# A nanobody against Wag31, residue by residue

The target is the cell wall synthesis protein Wag31 from Mycolicibacterium sp. GF69, possibly a single domain of it: MADLERQLAEPRDAHDPGAGRHRLTAEEVHNVAFSKPPLFKRGYDEDEVDAFLERVETTLRDPSAAGGLKPADLDGLTFSKPPIGKRGYNEDEVDSFLRLIEIELTQRS

The starting binder is a 123-residue nanobody: QVQLQESGGGLVQAGGSLRLSCAASGQTSSTNLMGWFRQAPGKEREFVALIFIKLGITYYADSVQGRFTISRDNAETTVYLQMNSLKPEDTAVYYCAADDPSSGRSFAEFAYWGQGTQVTVSS

Predicted structure:
Amino acid sequence: MADLERQLAEPRDAHDPGAGRHRLTAEEVHNVAFSKPPLFKRGYDEDEVDAFLERVETTLRDPSAAGGLKPADLDGLTFSKPPIGKRGYNEDEVDSFLRLIEIELTQRS
Amino acid sequence: QVQLQESGGGLVQAGGSLRLSCAASGQTSSTNLMGWFRQAPGKEREFVALIFIKLGITYYADSVQGRFTISRDNAETTVYLQMNSLKPEDTAVYYCAADDPSSGRSFAEFAYWGQGTQVTVSS
């Protein structure tokens, strides 16, 4: 069943002017790389950001799964400062990426 | 503060093309997400396209998929919207927008807006 459905589905990436890509993909989330914070600023804890992004990837890969992320899960979302000796991820870049994630999740709701 | 300046609007026949530009100036180092919104007379402003500047990730409204392409220049200070296969329904004022996550604004709202550029598509 799953193999047949895959064989019958046309790739969304094929050139189709009326059905071009508008979605943030799990691969894009997997590959995102954030800069270090500016000098004398601490960023977000890398492990916390990475754990959240893994949940985003899982949601994007299996949109039908119960318990996936909803737009409301980003309300008030923030992350701890990194451990002493680590700078973390650039907060502005992470926050901007969270906005893109929220837009994607809203479109899927 | 960031200032946004749109250009490239105009009158075009259905099926035609236009290219909009948005030049960002000022303190742009925190501006990571830029894009385009549009507003037709008597309607609410609607999302058109977004780009995550540094990563090049693009995102489009369903109504423009396959017809519009958002891109950026090498200096990452100008964002473009290539609009192909234009329809009368695309007639609107097009606004450039940019985020400012450092201001503490909610994730749902962009901080900076241009003055708008008119696009009119005649049948």
């Amino acid at each position: 069943m799953a193999d047949l459905e895959r064989q019958l589905a046309e790739p969304r990436d094929a050139h189709d002017p009326g059905a071009g890509r508008h979605r943030l993909t799990a691969e894009e989330v997997h590959n995102v790389a954030f800069s270090k914070p500016p000098l004398f600023k601490r960023g977000y804890d890398e492990d916390e950001v990475d754990a959240f992004l893994e949940r985003v990837e899982t949601t994007l890969r299996d949109p039908s799964a119960a318990g996936g992320l909803k737009p409301a899960d980003l309300d008030g979302l923030t992350f701890s400062k990194p451990p002493i000796g680590k700078r973390g991820y650039n907060e502005d870049e992470v926050d901007s990426f969270l906005r893109l994630i929220e837009i994607e999740l809203t479109q899927r709701s | 503060q960031v200032q946004l300046q749109e250009s490239g609007g105009g009158l075009v026949q259905a099926g035609g093309s236009l290219r909009l530009s948005c030049a960002a100036s000022g303190q742009t180092s925190s501006t990571n997400l830029m894009g385009w919104f549009r507003q037709a007379p008597g309607k609410e402003r609607e999302f058109v396209a977004l780009i995550f500047i540094k990563l090049g990730i693009t995102y489009y409204a369903d109504s423009v998929q396959g017809r519009f392409t958002i891109s950026r220049d090498n200096a990452e200070t100008t964002v473009y919207l290539q609009m192909n296969s234009l329809k009368p329904e695309d007639t609107a004022v097009y606004y450039c927008a940019a985020d400012d996550p450092s201001s503490g604004r909610s994730f749902a709202e962009f901080a900076y807006w241009g003055q708008g550029t008119q696009v009119t598509v005649s049948s």

Numbering runs sequentially along each chain, without an antibody scheme. All structures and outcomes here are computed predictions, untested by experiment.

The site centers on a target helix running from Asp92 to Gln107. It offers acidic side chains (Asp92, Glu93, Asp95, Glu104), polar Ser96, positive Arg99 and hydrophobic Phe97, Leu100 and Ile103, with target residues 21 to 34 alongside. The nanobody meets it with all three binding loops, CDR1, CDR2 and CDR3. Each variant is made from the best design so far, called the parent.

## Along the central helix

The binder with arginine in place of Tyr59 and methionine in place of Phe110 is predicted to underperform the parent. In CDR2, Tyr59 lies against target Leu100 and Ile103 and hydrogen-bonds to Glu104. Arginine forms a salt bridge with that glutamate but leaves Ile103, while methionine in CDR3 gives up the ring's contact with target Arg99. The new charge pair may not repay the lost aromatic packing.

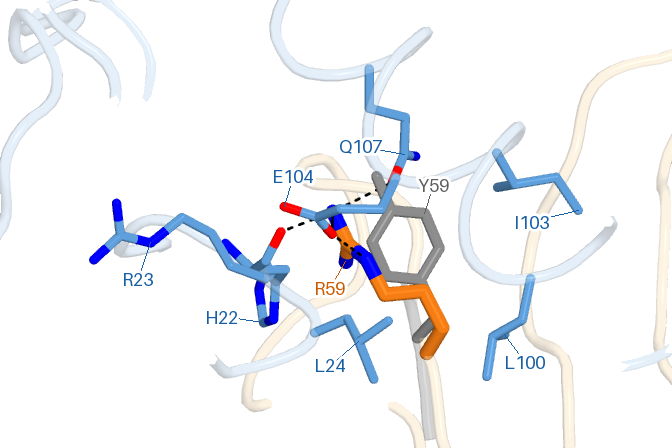
Arginine in place of Tyr59, with the old side chain gray, the new one orange and target residues, including Ile103 and Glu104, blue. Only one of the repeated predictions is pictured each time, with dashes for its possible hydrogen bonds; the description keeps to bonds found in a majority of the models.

Leucine in place of Asn32, with glutamate in place of Asp99, weakens predicted binding. Both original residues hydrogen-bond to target Ser96, and binder Asp99 also pairs with target Arg99. The variant cannot be placed reliably, so disruption of this polar network is only an inference.

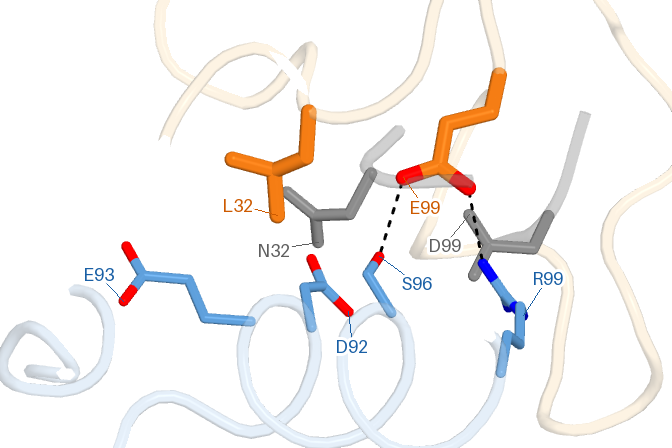
Leucine in place of Asn32 and glutamate in place of Asp99, with target Asp92, Ser96 and Arg99.

Glutamate in place of Asp99, now with arginine in place of Ser106, seems to hurt modelled binding badly. Both CDR3 positions engage target Arg99 in the parent, Ser106 through its backbone. A second positive charge might be repelled there, but the variant's orientation is too uncertain to tell.

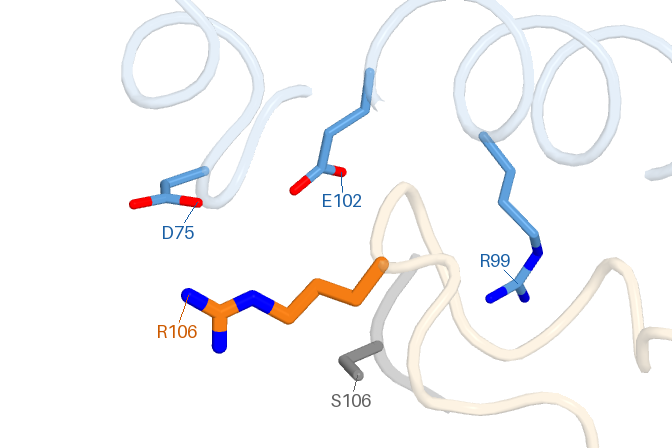
Arginine in place of Ser106, overlaid on the parent's pose, with target Asp75, Arg99 and Glu102.

With asparagine in place of Leu50 and tryptophan in place of Phe52, the binder is expected to fall far behind the parent. In CDR2, Leu50 grazes target Ile103, and Phe52 rests on target Glu93, Ser96 and Phe97. No dependable pose emerges; the larger ring may crowd the helix, or the amide may suit its hydrophobic surroundings poorly.

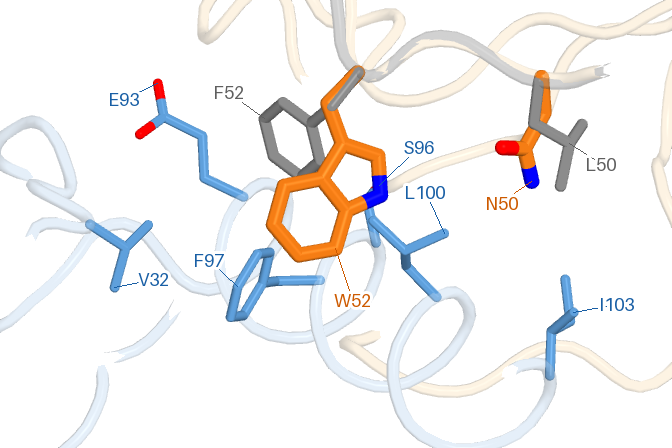
Tryptophan in place of Phe52 and asparagine in place of Leu50, overlaid on the parent's pose, with target Phe97 and Ile103.

Tyrosine in place of both Phe52 and Asp99 strengthens predicted binding, and this variant becomes the parent. Binder Tyr52 covers target Ser96, Phe97 and Leu100, while binder Tyr99 lies against target Ser96 and Arg99, replacing a hydrogen bond and a salt bridge with packing. Aromatic rings often pair well with arginine's flat, charged end. However, the binder also shifts, losing its Asn32 hydrogen bonds and reaching the target's N-terminus, and neither mutation can be credited alone.

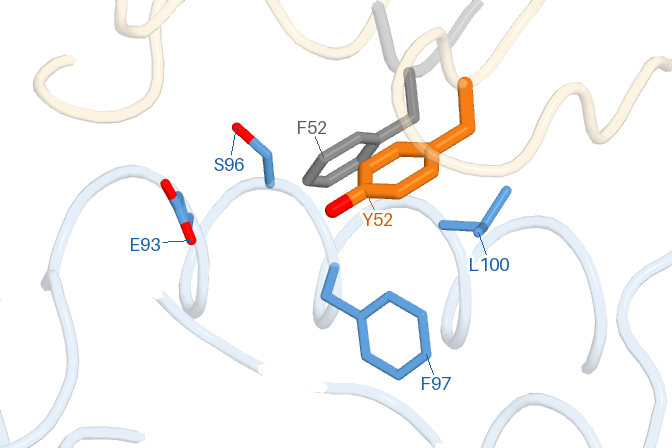
Tyrosine in place of Phe52, with target Glu93, Ser96, Phe97 and Leu100.

## CDR1 and the tip of CDR2

Phenylalanine in place of Leu55, with arginine in place of Ile57, appears to harm computed binding. The ring reaches target Val32, and the arginine pairs with target Glu28 in a shifted pose. Isoleucine's packing against target Arg23, Leu24 and Leu100 disappears, which may outweigh those gains.

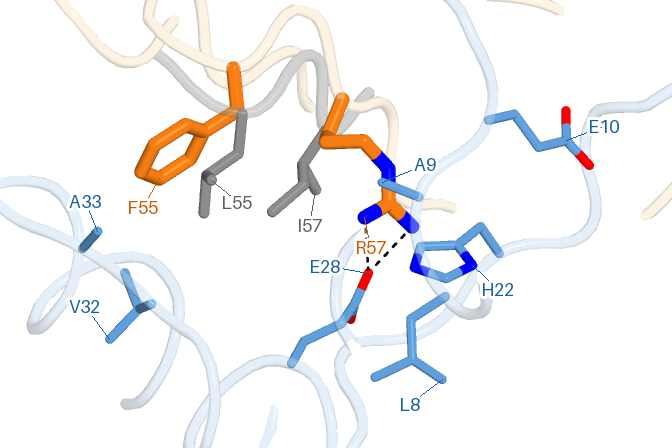
Arginine in place of Ile57 and phenylalanine in place of Leu55, with target His22, Glu28 and Val32.

The binder with arginine in place of Ser30 roughly matches the parent in predicted binding and is not kept. This CDR1 position already touches target Asp92, and arginine adds a salt bridge. Contacts lost elsewhere, or the cost of stripping water from the charges, may cancel the benefit.

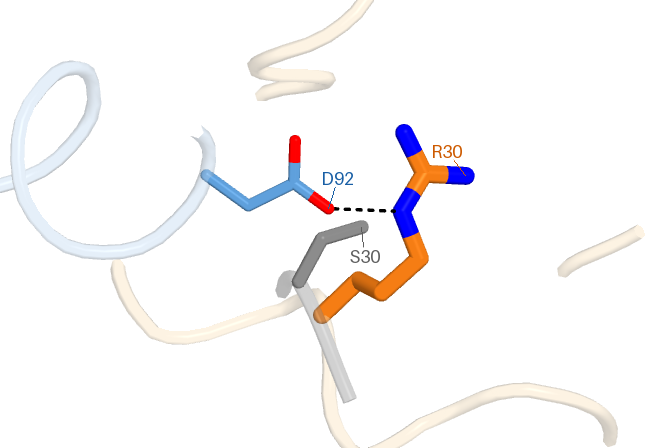
Arginine in place of Ser30, with target Asp92.

Proline in place of Lys54 strengthens modelled binding and is carried forward. The lysine pairs with target Glu93 in the starting design but has no stable partner in the parent. Proline sits against that glutamate, and the binder resettles, shedding contacts with the target's N-terminus. Its Ser30 now hydrogen-bonds to target Asp92, and its Tyr52 to the backbone of target Glu93. Proline's restricted backbone may hold CDR2 in a suitable shape.

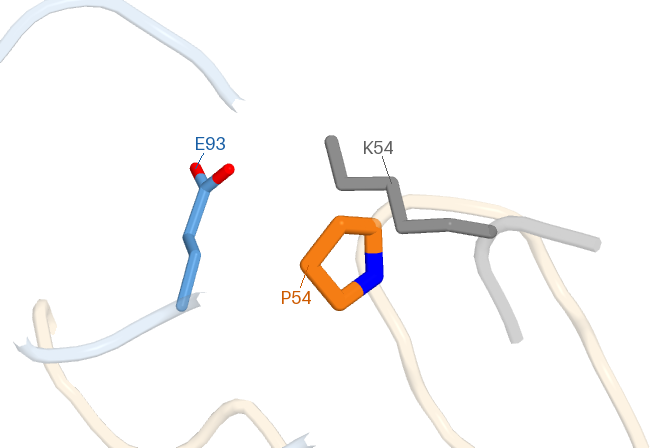
Proline in place of Lys54, with target Glu93.

## CDR3 and the surface around target Arg99

Asparagine in place of Phe107, with glutamine in place of Phe110, seems to hurt predicted binding severely. Binder Phe107 only brushes target Arg99, but Phe110 rests on target Ile103. Both amides make little contact, and as the pose moves, binder Leu50 and Tyr59 also leave that isoleucine. The rings may help support a shared hydrophobic cluster.

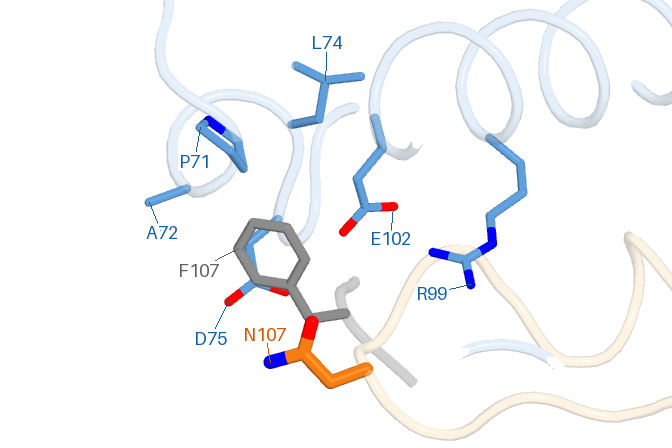
Asparagine in place of Phe107, with target Leu74, Arg99 and Glu102.

The binder with methionine in place of Arg105 is computed to bind about as well as the parent, which stays. A salt bridge to target Asp95 gives way to packing on target Leu74, Leu98, Arg99 and Glu102, apparently an even trade.

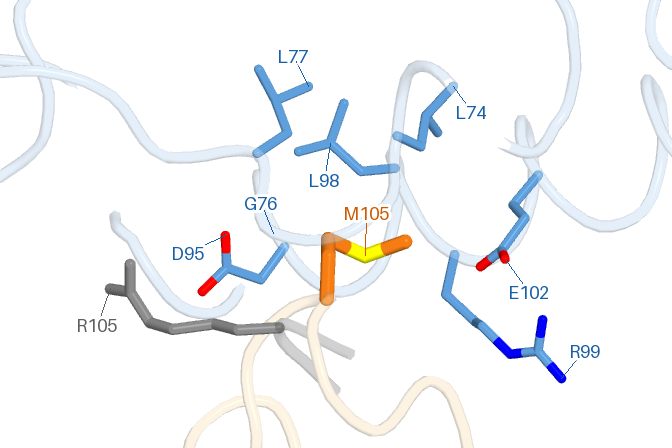
Methionine in place of Arg105, with the parent overlaid on the new pose, near target Leu74, Asp95 and Leu98.

Phenylalanine in place of Tyr99, with lysine in place of Pro101, weakens expected binding. The ring keeps tyrosine's partners, and lysine pairs with target Asp95. In the shifted pose, however, binder Arg105 loses its own bridge to that aspartate, while target Asp92 loses its hydrogen bond to binder Ser30 and sits near binder Asp100. Exchanging one bridge for another while bringing like charges together plausibly leaves a net loss.

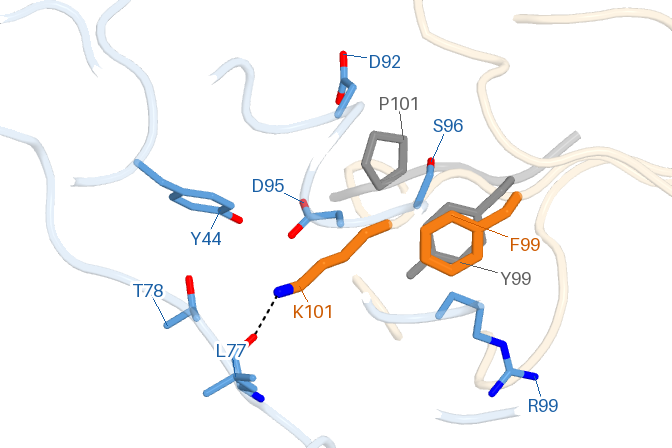
Lysine in place of Pro101 and phenylalanine in place of Tyr99, with target Asp92, Asp95 and Arg99.

## CDR2 and its neighbors across the helix

Tyrosine in place of Thr58 looks harmful to modelled binding. Both residues merely skim the target loop around Arg21 and His22, so local contacts explain little. The cost may come from an accompanying shift, which separates binder Leu50 from target Ile103 and binder Tyr59 from target Gln107.

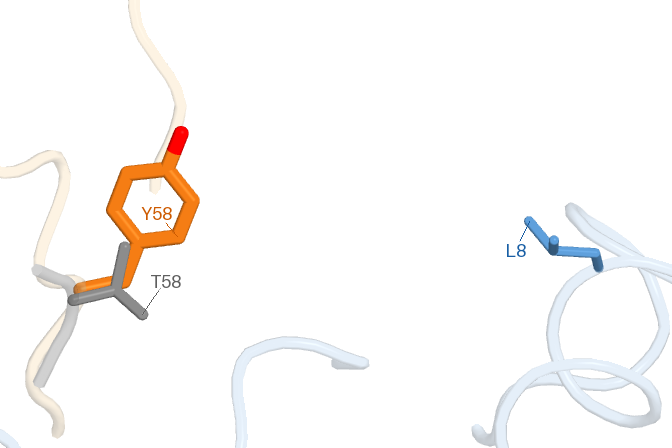
Tyrosine in place of Thr58, with target Leu8.

The binder with isoleucine in place of Leu55 and proline in place of Tyr99 is predicted to trail the parent by a wide margin. Isoleucine still touches target Val32, whereas proline keeps target Arg99 but loses Ser96. The pose changes, and binder Leu50 and Pro101 lose their packing. Proline may distort the base of CDR3, though its effect is not isolated.

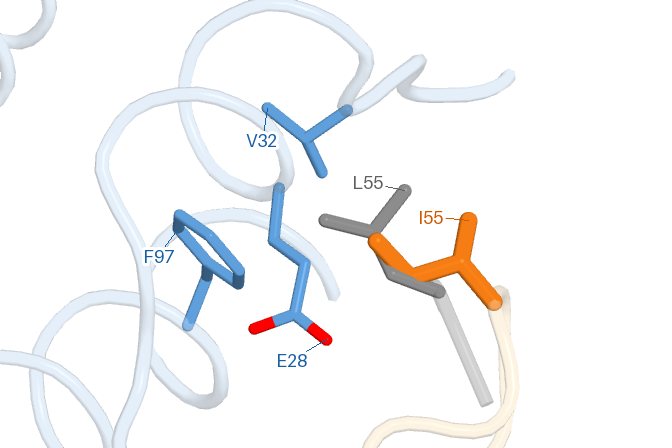
Isoleucine in place of Leu55, with the parent overlaid on the new pose, near target Glu28, Val32 and Phe97.

Asparagine in place of Tyr52, with histidine in place of Phe107, greatly weakens computed binding. The short amide scarcely reaches target Ser96 and Phe97 and loses the hydrogen bond to the Glu93 backbone. Histidine gives up a faint contact with target Arg99. The larger visible loss is at binder position 52, but either mutation could contribute.

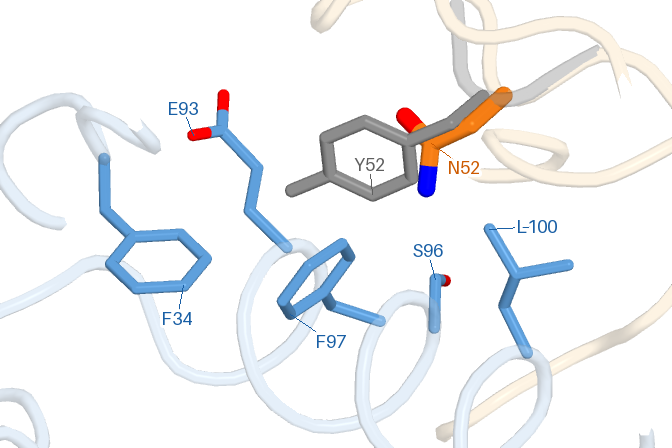
Asparagine in place of Tyr52, with target Glu93, Ser96 and Phe97.

Arginine in place of Leu33, with valine in place of Leu50, seems very damaging to predicted binding. In CDR1, Leu33 lies against target Arg99 and Leu100, while binder Leu50 meets target Ile103. Charge repulsion and valine's shorter reach are plausible causes, though there is no trustworthy pose to check them against.

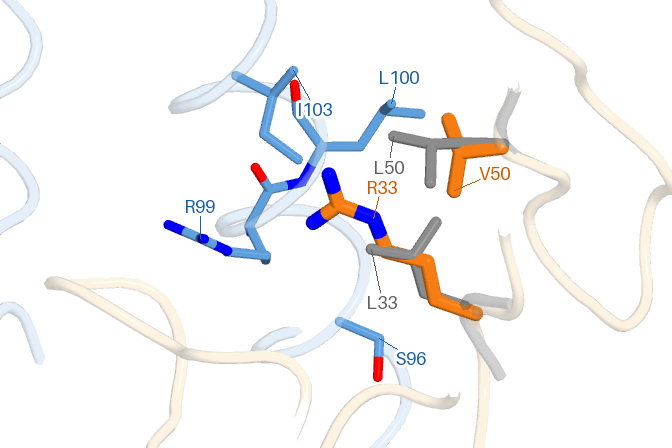
Arginine in place of Leu33 and valine in place of Leu50, overlaid on the parent's pose, with target Arg99, Leu100 and Ile103.

The binder with glycine in place of Leu55 and leucine in place of Ala108 is predicted to outbind the parent, and replaces it. Glycine surrenders the contact with target Val32, while binder Ile57 gains one with target Phe97. In CDR3, leucine only grazes target Arg99, much like alanine. Glycine may let CDR2 settle differently, but the contacts do not establish which mutation helps.

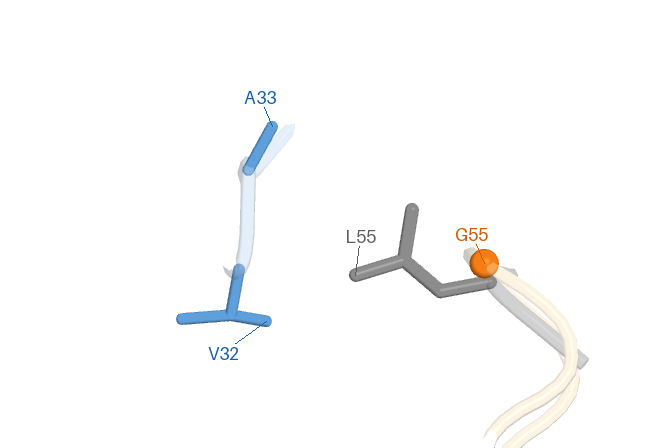
Glycine in place of Leu55, with target Val32 and Ala33.

Phenylalanine in place of Leu50, with leucine in place of Pro101, sharply weakens modelled binding. The ring still meets target Ile103, but the new leucine touches target Asp95 instead of Asp92, which also loses its hydrogen bond to binder Ser30. These modest changes hardly explain so large a drop; crowding or a looser CDR3 may contribute.

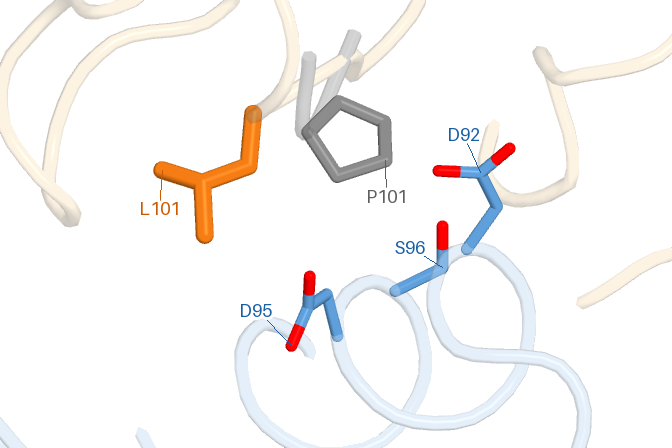
Leucine in place of Pro101, with target Asp92, Asp95 and Ser96.

## The whole interface

The best design carries tyrosine in place of Phe52 and Asp99, proline in place of Lys54, glycine in place of Leu55 and leucine in place of Ala108. Its interface is confidently modelled, and its predicted binding is far better than the starting binder's.

Its sequence is: QVQLQESGGGLVQAGGSLRLSCAASGQTSSTNLMGWFRQAPGKEREFVALIYIPGGITYYADSVQGRFTISRDNAETTVYLQMNSLKPEDTAVYYCAAYDPSSGRSFLEFAYWGQGTQVTVSS

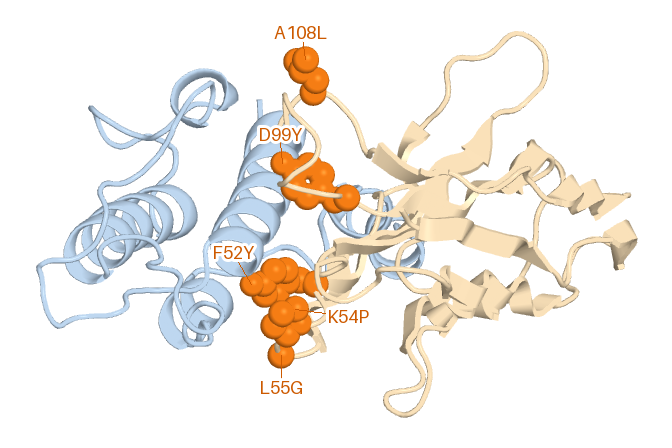
The final complex, with the target pale blue, the binder pale orange and side chains that differ from the start as orange spheres.

The predictions favor aromatic and hydrophobic cover along the target helix. Binder Tyr52 lies on target Ser96 and Phe97, binder Tyr99 on target Ser96 and Arg99, and binder Tyr59 on target Leu100 and Ile103, with a hydrogen bond to Glu104. The binder's nonpolar Leu33, Leu50, Ile57, Phe107 and Phe110 complete this surface. At the helix's acidic end, the models favor proline at binder position 54, the only gain traced to a single mutation, and keeping Pro101. Binder positions 30 and 105 tolerate the alternatives tried, and glycine at 55 is favored together with leucine at 108.

The predictions discourage replacing the binder's contacting rings with small polar residues, enlarging Thr58 to tyrosine or altering Leu50, although most of this evidence comes from paired mutations. They also give little reason to trade packing for charge: no variant whose new side chain forms a salt bridge is predicted to outbind its parent.